The target was MltA-interacting MipA, a bacterial outer-membrane protein. Its binding site lay mainly on β-strands, with a hydrophobic surface formed by Phe50, Phe52, Leu54, Leu76, Phe78, Phe274 and Leu276, and charged groups at Asp75 and Arg272.

Target sequence: MSPLRHLAPMTLAAALFASPALAQDFGVTDSSGTAQAAPVTSTQSAGNVFTFTLRGGVSAAPKFLGSDEYEAGPDLGFSFKHLRLRGVPEIGGDDPWADSYGWDVHGSFRYLGKRDSSSDSALSSLDDIDPTYEVGLGVGYTAEQYEAFADIRRGFGGHEGYVGSVGIDYVVRPTDRWKLTLGPRFIWANDEFLDTYSGIDPDEATTDLPAYDPDGGLVSAGLQFGARYQINDLWGVEGAVTWDNLQGDAADSPIVDEGSNDQFRVRVGVTRVFNLRF

Starting minibinder sequence: ENIPAKLIRLVMKIMLAATADGDGDHDHDAYHDAVKDAGDVGQEILDDAEEEGVELPEDSRELAEFFVALR

In silico complex, binder last:
Amino acid sequence: MSPLRHLAPMTLAAALFASPALAQDFGVTDSSGTAQAAPVTSTQSAGNVFTFTLRGGVSAAPKFLGSDEYEAGPDLGFSFKHLRLRGVPEIGGDDPWADSYGWDVHGSFRYLGKRDSSSDSALSSLDDIDPTYEVGLGVGYTAEQYEAFADIRRGFGGHEGYVGSVGIDYVVRPTDRWKLTLGPRFIWANDEFLDTYSGIDPDEATTDLPAYDPDGGLVSAGLQFGARYQINDLWGVEGAVTWDNLQGDAADSPIVDEGSNDQFRVRVGVTRVFNLRF
Amino acid sequence: ENIPAKLIRLVMKIMLAATADGDGDHDHDAYHDAVKDAGDVGQEILDDAEEEGVELPEDSRELAEFFVALR
């Protein structure tokens, strides 16, 4: 049973409220930015409507960067689809299941949870890492058979570095209800990020975890498979499997010697379209 | 203040919860707090609708009820 997950970049999100990057959503991104959206059809001014999709389910991922131990948890995602406000041109398409082709600019957000050294005896000598909110921007391109994106984010919290990600997906739609994607992913980061998650200061070093001072660069290269199935006009199922292989100084960290360069992530969930009228 | 404003606030809390869920780096405390906050706003919306005698549109009611239950 393949999990359903989308890493394709969103079409443009309107306003600061509806950001596709708040939830990395597979192939269910249909938004336009603050630029004027082209009219899809002649619409009556029937009132304000805000359309988005929520995803809820479960996920599993390594406990920390380089771990070979896995932790399960919830998966919650948010994807902007459409905004209609009286007196304002519409943003996004009126079919939340249709792709919006072309270029987009989107917000890019990621939360990195605390790394608690007390939860893993191999890391007990290391300082804890506080949670981090990563905030940034990205660009994407959506075509019938391909989707691509490039994002950059800055951390606030446990790390205050910069992270870049690039991906491209090949897209297959075996039926009107299925969308499948597969493609490479590359993640870069600067010195600050790698010092935080891959580095080992002299005062936290041990015989098994010697001091290590990484330089920034490529963090990982990998592949993501995603699948989305539309059940009806409101409900769907989606999931994704991501394999990332650590590279460069991230891979050379003593932390990875106690774990693995191969980092797998899986999620599966149910999606629901919401139309808020107000 | 009014129900439409609270719906916007609910959506903002949901987006925060989705962000706190993270991609593979779960912080269950931050996620739980954000989901609880969304549920609290959902409850305010349901309470206001009852007090005002207003029937919420189905999607607004279901969204609020879902996060109240998830709280």

All structures and binding outcomes described here were computed predictions, and none came from an assay.

The 71-residue starting binder met the target with three helices. Helix 1 lay along the hydrophobic surface, helix 2 rested against target Pro74 and Leu76, and helix 3 engaged the target's C-terminal strand. Each design was made from, and compared with, the best one so far, called the incumbent.

## Design 1

The p.Leu63Met change was predicted to impair binding severely. In helix 3, binder Leu63 had packed against target Phe52, Phe274 and Leu276, whereas the methionine variant could not be placed reliably. Both side chains are hydrophobic, so leucine's branched shape may have mattered. The starting design remained the incumbent.

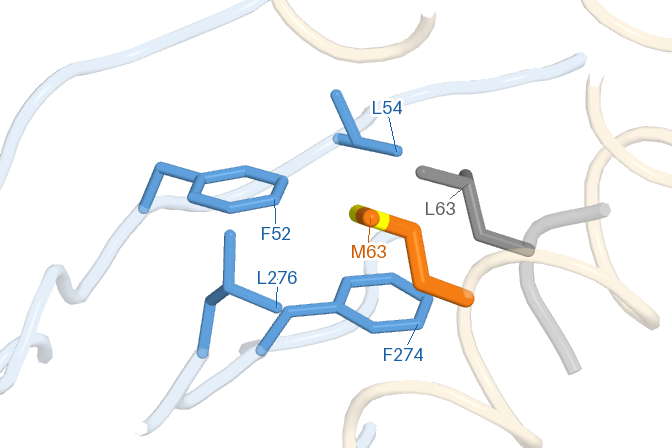
The p.Leu63Met change, with the old side chain in gray, the new one in orange, and target Phe52, Leu54, Phe274 and Leu276 in blue. Each close-up shows one of several predicted models, with close polar atoms joined by dashes; the text goes by what most predictions agree on, which may be fewer bonds.

## Design 2

For predicted binding, p.Ile8Met + p.Ala18Ser + p.Phe67Tyr was highly detrimental. In helix 1, binder Ile8 had made no lasting contact and Ala18 had sat against target Leu76 and Gly77. In helix 3, binder Phe67 had covered target Leu54. No dependable complex emerged, and the set was dropped. New hydroxyl groups at nonpolar contacts may have been costly, but no single change could be blamed.

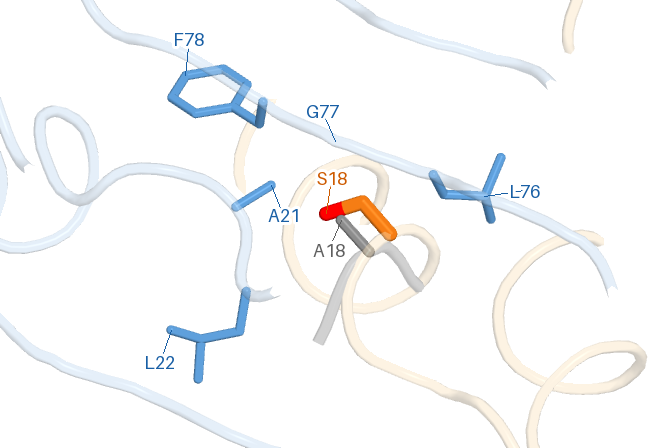
The p.Ala18Ser change beside target Leu76, Gly77 and Phe78.

## Design 3

The p.Asp59Glu variant was assessed next, and its modelled binding was weaker than the incumbent's. Binder Asp59, in helix 3, had formed a salt bridge with target Arg272, touched Phe274 and Asn275, and hydrogen-bonded to the Asn275 backbone. Glutamate retained only the Asn275 contacts. The binder also shifted, and its Leu63 left target Phe52. Since the charge was unchanged, the extra methylene probably spoiled the geometry. Aspartate was retained.

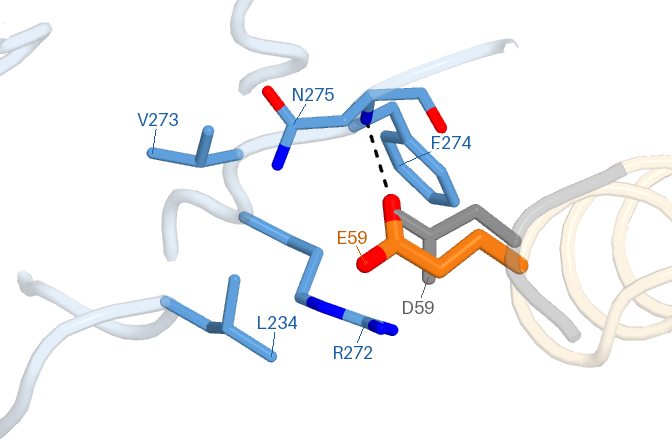
The p.Asp59Glu change with target Arg272, Phe274 and Asn275.

## Design 4

The binder with p.Leu16His was a stronger predicted hit than the incumbent. Leu16, in helix 1, had lacked a consistent partner, whereas histidine packed against target Tyr133 and hydrogen-bonded to it. A polar ring plausibly suited tyrosine, which offers both an aromatic face and a hydroxyl. Elsewhere, binder Leu7 reached target Phe278 and binder His28 hydrogen-bonded to target Glu71, while binder Met15 lost target Phe17. This design became the incumbent.

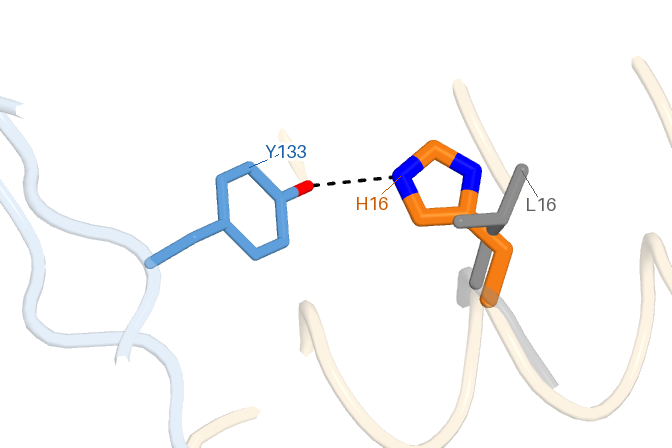
The p.Leu16His change beside target Tyr133.

## Design 5

The computed effect of p.Pro4Phe on binding was strongly unfavorable. Binder Pro4, near the start of helix 1, had rested on target Phe278, and the variant had no trustworthy bound arrangement. Proline's compact, rigid ring may have supported the helix's first turn or fitted where a phenyl group could not. The change was discarded.

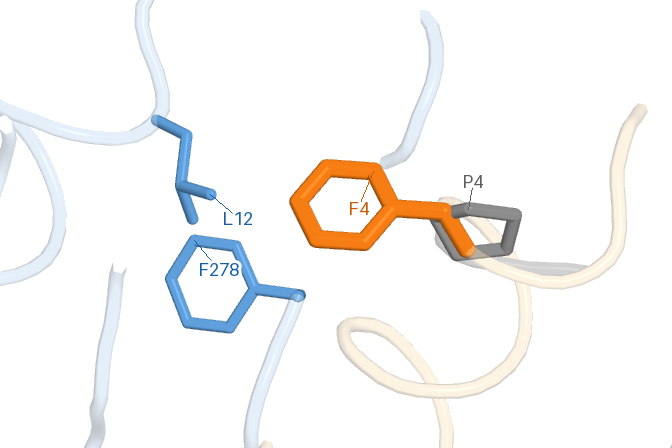
The p.Pro4Phe change with target Leu12 and Phe278.

## Design 6

The p.Leu63Tyr change greatly impaired modelled binding. Binder Leu63 had fitted among target Phe52, Phe274 and Leu276, but with tyrosine the binder's position was uncertain. Tyrosine adds bulk and a hydroxyl. Taken with the methionine result, this suggested a site selective for shape as well as hydrophobicity. Leucine stayed.

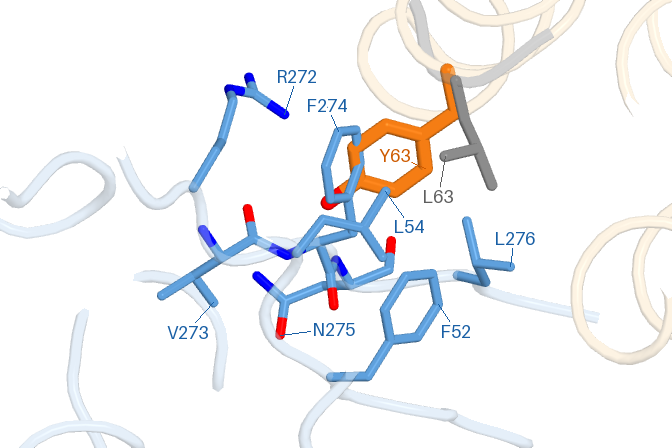
The p.Leu63Tyr variant laid onto the earlier design's pose, with target Phe52, Leu54, Phe274 and Leu276.

## Design 7

For expected binding, p.Val11Ile + p.Met15Tyr + p.Tyr31Leu was very detrimental. In helix 1, binder Val11 had contacted target Phe50, Phe52 and Phe78, and binder Met15 had shared Phe78. In helix 2, binder Tyr31 had lain against target Pro74 and Leu76. The variant gave no credible complex and was rejected. Crowding along helix 1 and loss of the helix 2 ring were both possible causes, but they could not be separated.

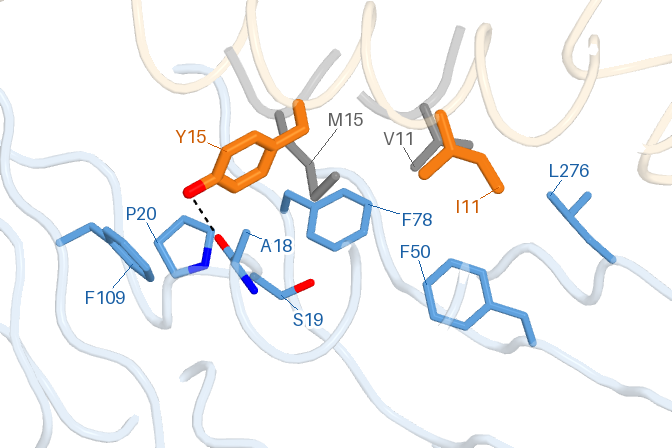
The p.Val11Ile + p.Met15Tyr changes near target Phe50, Phe78 and Phe109.

## Design 8

In the p.Asp21Gly variant, predicted binding was stronger than the incumbent's. Binder Asp21, late in helix 1, had hydrogen-bonded to the backbone of target Leu76 but sat close to the like charge of target Asp75. Glycine bonded to Leu76 backbone to backbone, probably preserving the link while relieving repulsion.

Binder Thr19 gained target Phe109 and Arg110, and binder Asp25 replaced binder Asp27 against target Tyr111. The bond between binder His28 and target Glu71 was lost. The change was carried forward.

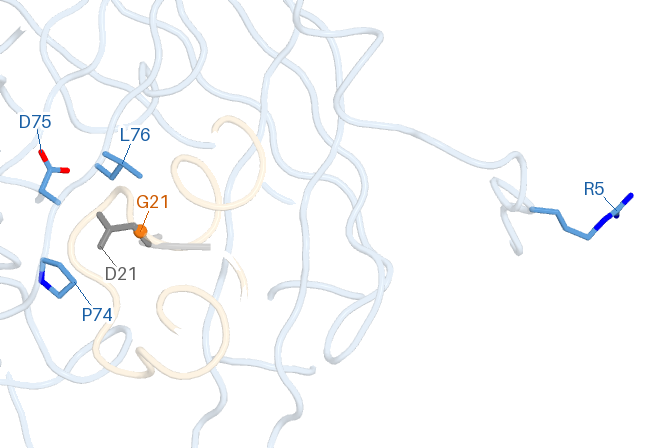
The p.Asp21Gly change with target Pro74, Asp75 and Leu76.

## Design 9

The binder with p.Ala18Asn was a far weaker predicted hit than the incumbent. Asparagine kept alanine's contacts with target Leu76 and Gly77 and added Phe78. Binder Thr19 and Asp27 gained target Tyr111, but binder His26 and Asp27 lost their hydrogen bonds to the backbone of target Lys114. A larger polar group with no hydrogen bond to the target may have been hard to bury beneath helix 1. The incumbent stood.

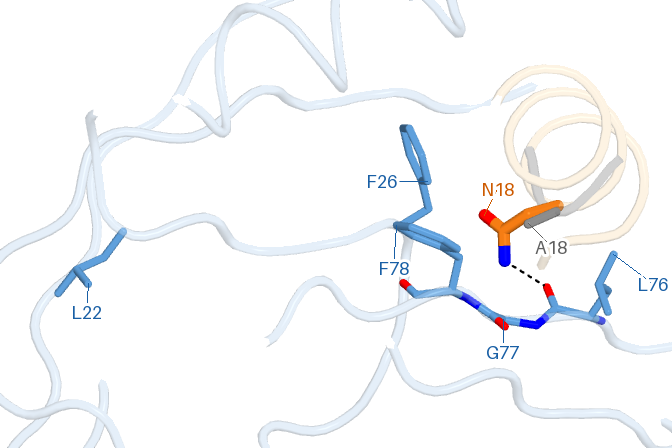
The p.Ala18Asn change beside target Leu76, Gly77 and Phe78.

## Design 10

The p.Asp23Ser change had essentially no effect on computed binding. At the end of helix 1, binder Asp23 had leaned on target Arg110. Serine instead contacted target Tyr111 and hydrogen-bonded to its backbone, while binder Asp25 lost its contact with that tyrosine. Gains and losses apparently balanced, and the incumbent was kept.

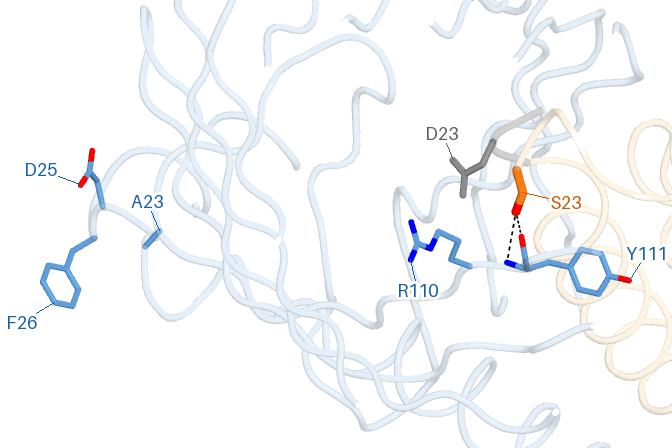
The p.Asp23Ser change with target Arg110 and Tyr111.

## Design 11

The p.Leu63Met change, now made in a binder carrying His16 and Gly21, again impaired predicted binding severely. This time methionine met the same target residues as leucine: Phe52, Phe274 and Leu276. However, the binder moved. Its His26 lost hydrogen bonds to the backbone of target Lys63 and Lys114, and its Asp59 lost packing against target Asn275. A different shape in this cluster may have displaced the wider interface. The change was not kept.

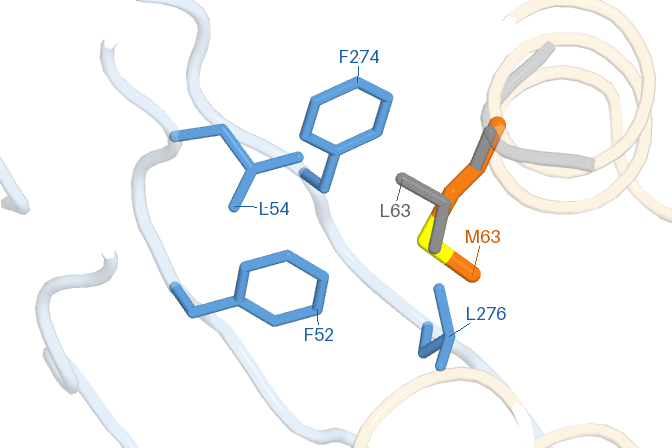
The p.Leu63Met change among target Phe52, Leu54, Phe274 and Leu276.

## Design 12

For modelled binding, p.Ala18Ser + p.Ala20Ile + p.Asp23Ser was beneficial. All three changes lay in helix 1. Binder Ser18 kept target Leu76 and Gly77 and added Phe78. Binder Ile20 packed against target Tyr111, where alanine had only grazed Tyr111 and Tyr133. Binder Ser23 again traded target Arg110 for packing against Tyr111 and a hydrogen bond to its backbone.

New hydrogen bonds joined binder Gly22 to target Leu76 and binder His26 to target Ser59. Binder Thr19, Asp25 and His26 lost contacts with target Tyr133, Tyr111 and Lys63, respectively. Fuller coverage of Tyr111 may have helped, although Ser23 alone had been neutral and neither other change was isolated. All three entered the new incumbent.

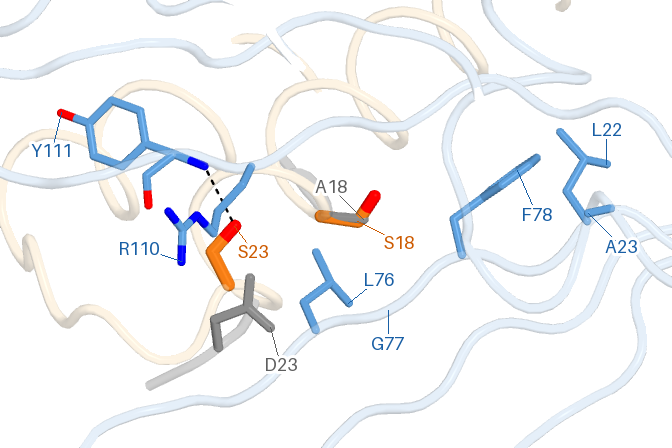
The p.Ala18Ser + p.Asp23Ser changes with target Leu76, Gly77, Phe78, Arg110 and Tyr111.

## Design 13

For the p.Thr19Gln + p.Gly21Tyr + p.Ser60Ile variant, computed binding was weaker than the incumbent's. In helix 1, binder Gln19 kept target Phe109 but exchanged Arg110 for Pro20. Binder Tyr21 lay against target Pro74, Asp75 and Leu76 without glycine's backbone hydrogen bond. In helix 3, binder Ile60 firmed up a marginal contact with target Leu276.

Binder Pro4 gained target Leu4, while binder Tyr31 and Asp59 lost target Leu76 and Phe274, respectively. The added packing may not have repaid the lost contacts, though responsibility remained unresolved. The set was dropped.

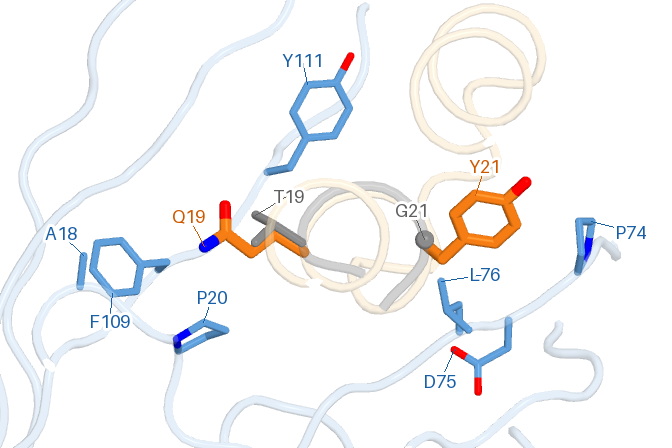
The p.Thr19Gln + p.Gly21Tyr changes with target Pro20, Pro74, Asp75, Leu76 and Phe109.

## Design 14

The binder with p.Val11Leu was predicted to be a hit comparable to the incumbent. At this helix 1 position, leucine kept target Phe50 and Phe52 and exchanged Phe78 for Leu276. One hydrophobic contact seemingly substituted for another, and valine was retained.

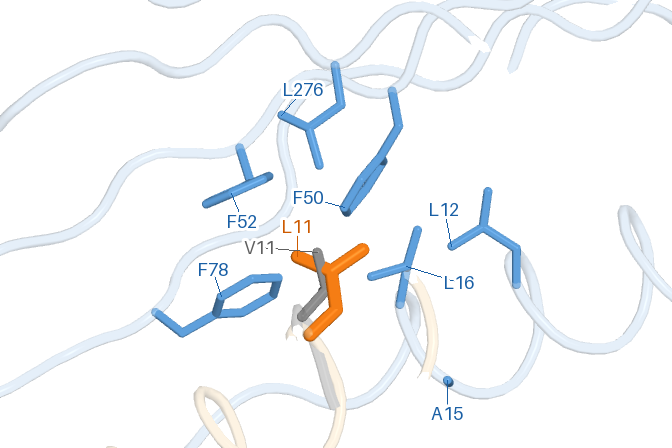
The p.Val11Leu change among target Phe50, Phe52, Phe78 and Leu276.

## Design 15

The p.Ile14Val + p.Gly22Ser + p.Phe66Leu changes had no appreciable effect on predicted binding. In helix 1, binder Val14 still contacted target Leu54, and binder Ser22 kept the backbone hydrogen bond with target Leu76. In helix 3, binder Leu66 brushed target Leu54 and Phe274, where phenylalanine had made no persistent contact.

Binder Val11 lost target Phe78, and target Tyr111 lost its hydrogen bond with binder Ser23 and its packing with binder Ala30. The contacts did not show why these losses cost so little. The incumbent was unchanged.

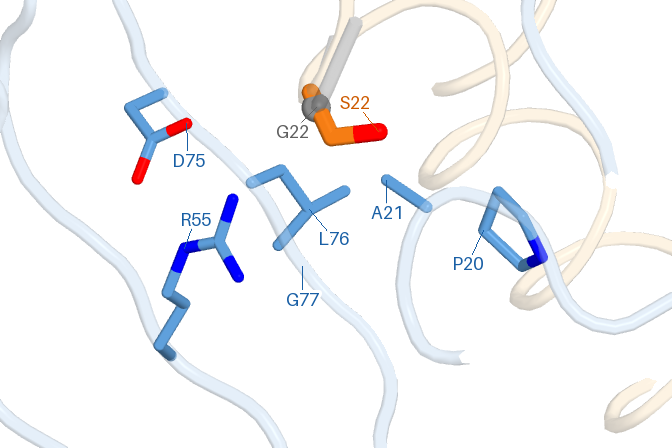
The p.Gly22Ser change near target Asp75, Leu76 and Gly77.

## Final design and interface preferences

Design 12 was the best overall, with predicted binding far better than that of the start and a confidently modelled interface. It carried p.Leu16His + p.Ala18Ser + p.Ala20Ile + p.Asp21Gly + p.Asp23Ser.

Final sequence: ENIPAKLIRLVMKIMHASTIGGSGDHDHDAYHDAVKDAGDVGQEILDDAEEEGVELPEDSRELAEFFVALR

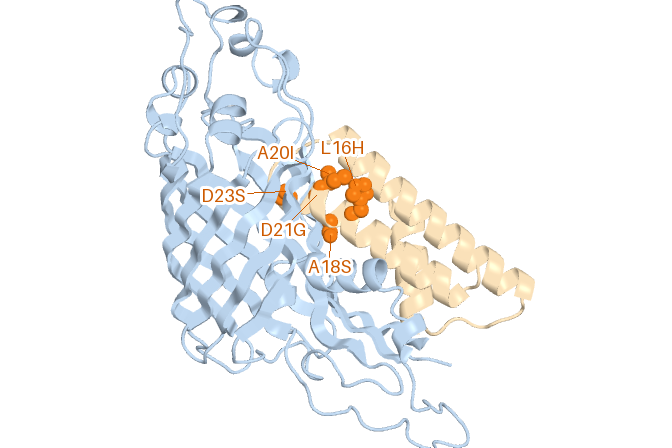
The whole final complex, with the target in pale blue, the binder in pale orange, and side chains that differ from the start as orange spheres.

The predictions favored closely fitted hydrophobic side chains against the target's strands. Binder position 63 preferred leucine against target Phe52, Phe274 and Leu276, while binder position 11 accepted valine or leucine. Binder Ile14, Met15, Tyr31 and Phe67 extended this surface. Beside it, binder Asp59 and Glu62 paired with target Arg272.

Along helix 1, the models favored histidine at 16 for target Tyr133, a small residue at 18, and glycine at 21 for the backbone of target Leu76. Binder Ile20 and Ser23 engaged target Tyr111, with a benefit seen only as a set with Ser18. In the following loop, binder His26 hydrogen-bonded to target Ser59, Glu71 and Gly73.

In the binder, the predictions disfavored methionine or tyrosine at 63, phenylalanine in place of Pro4, asparagine at 18, glutamate at 59, and a negative charge at 21 beside target Asp75.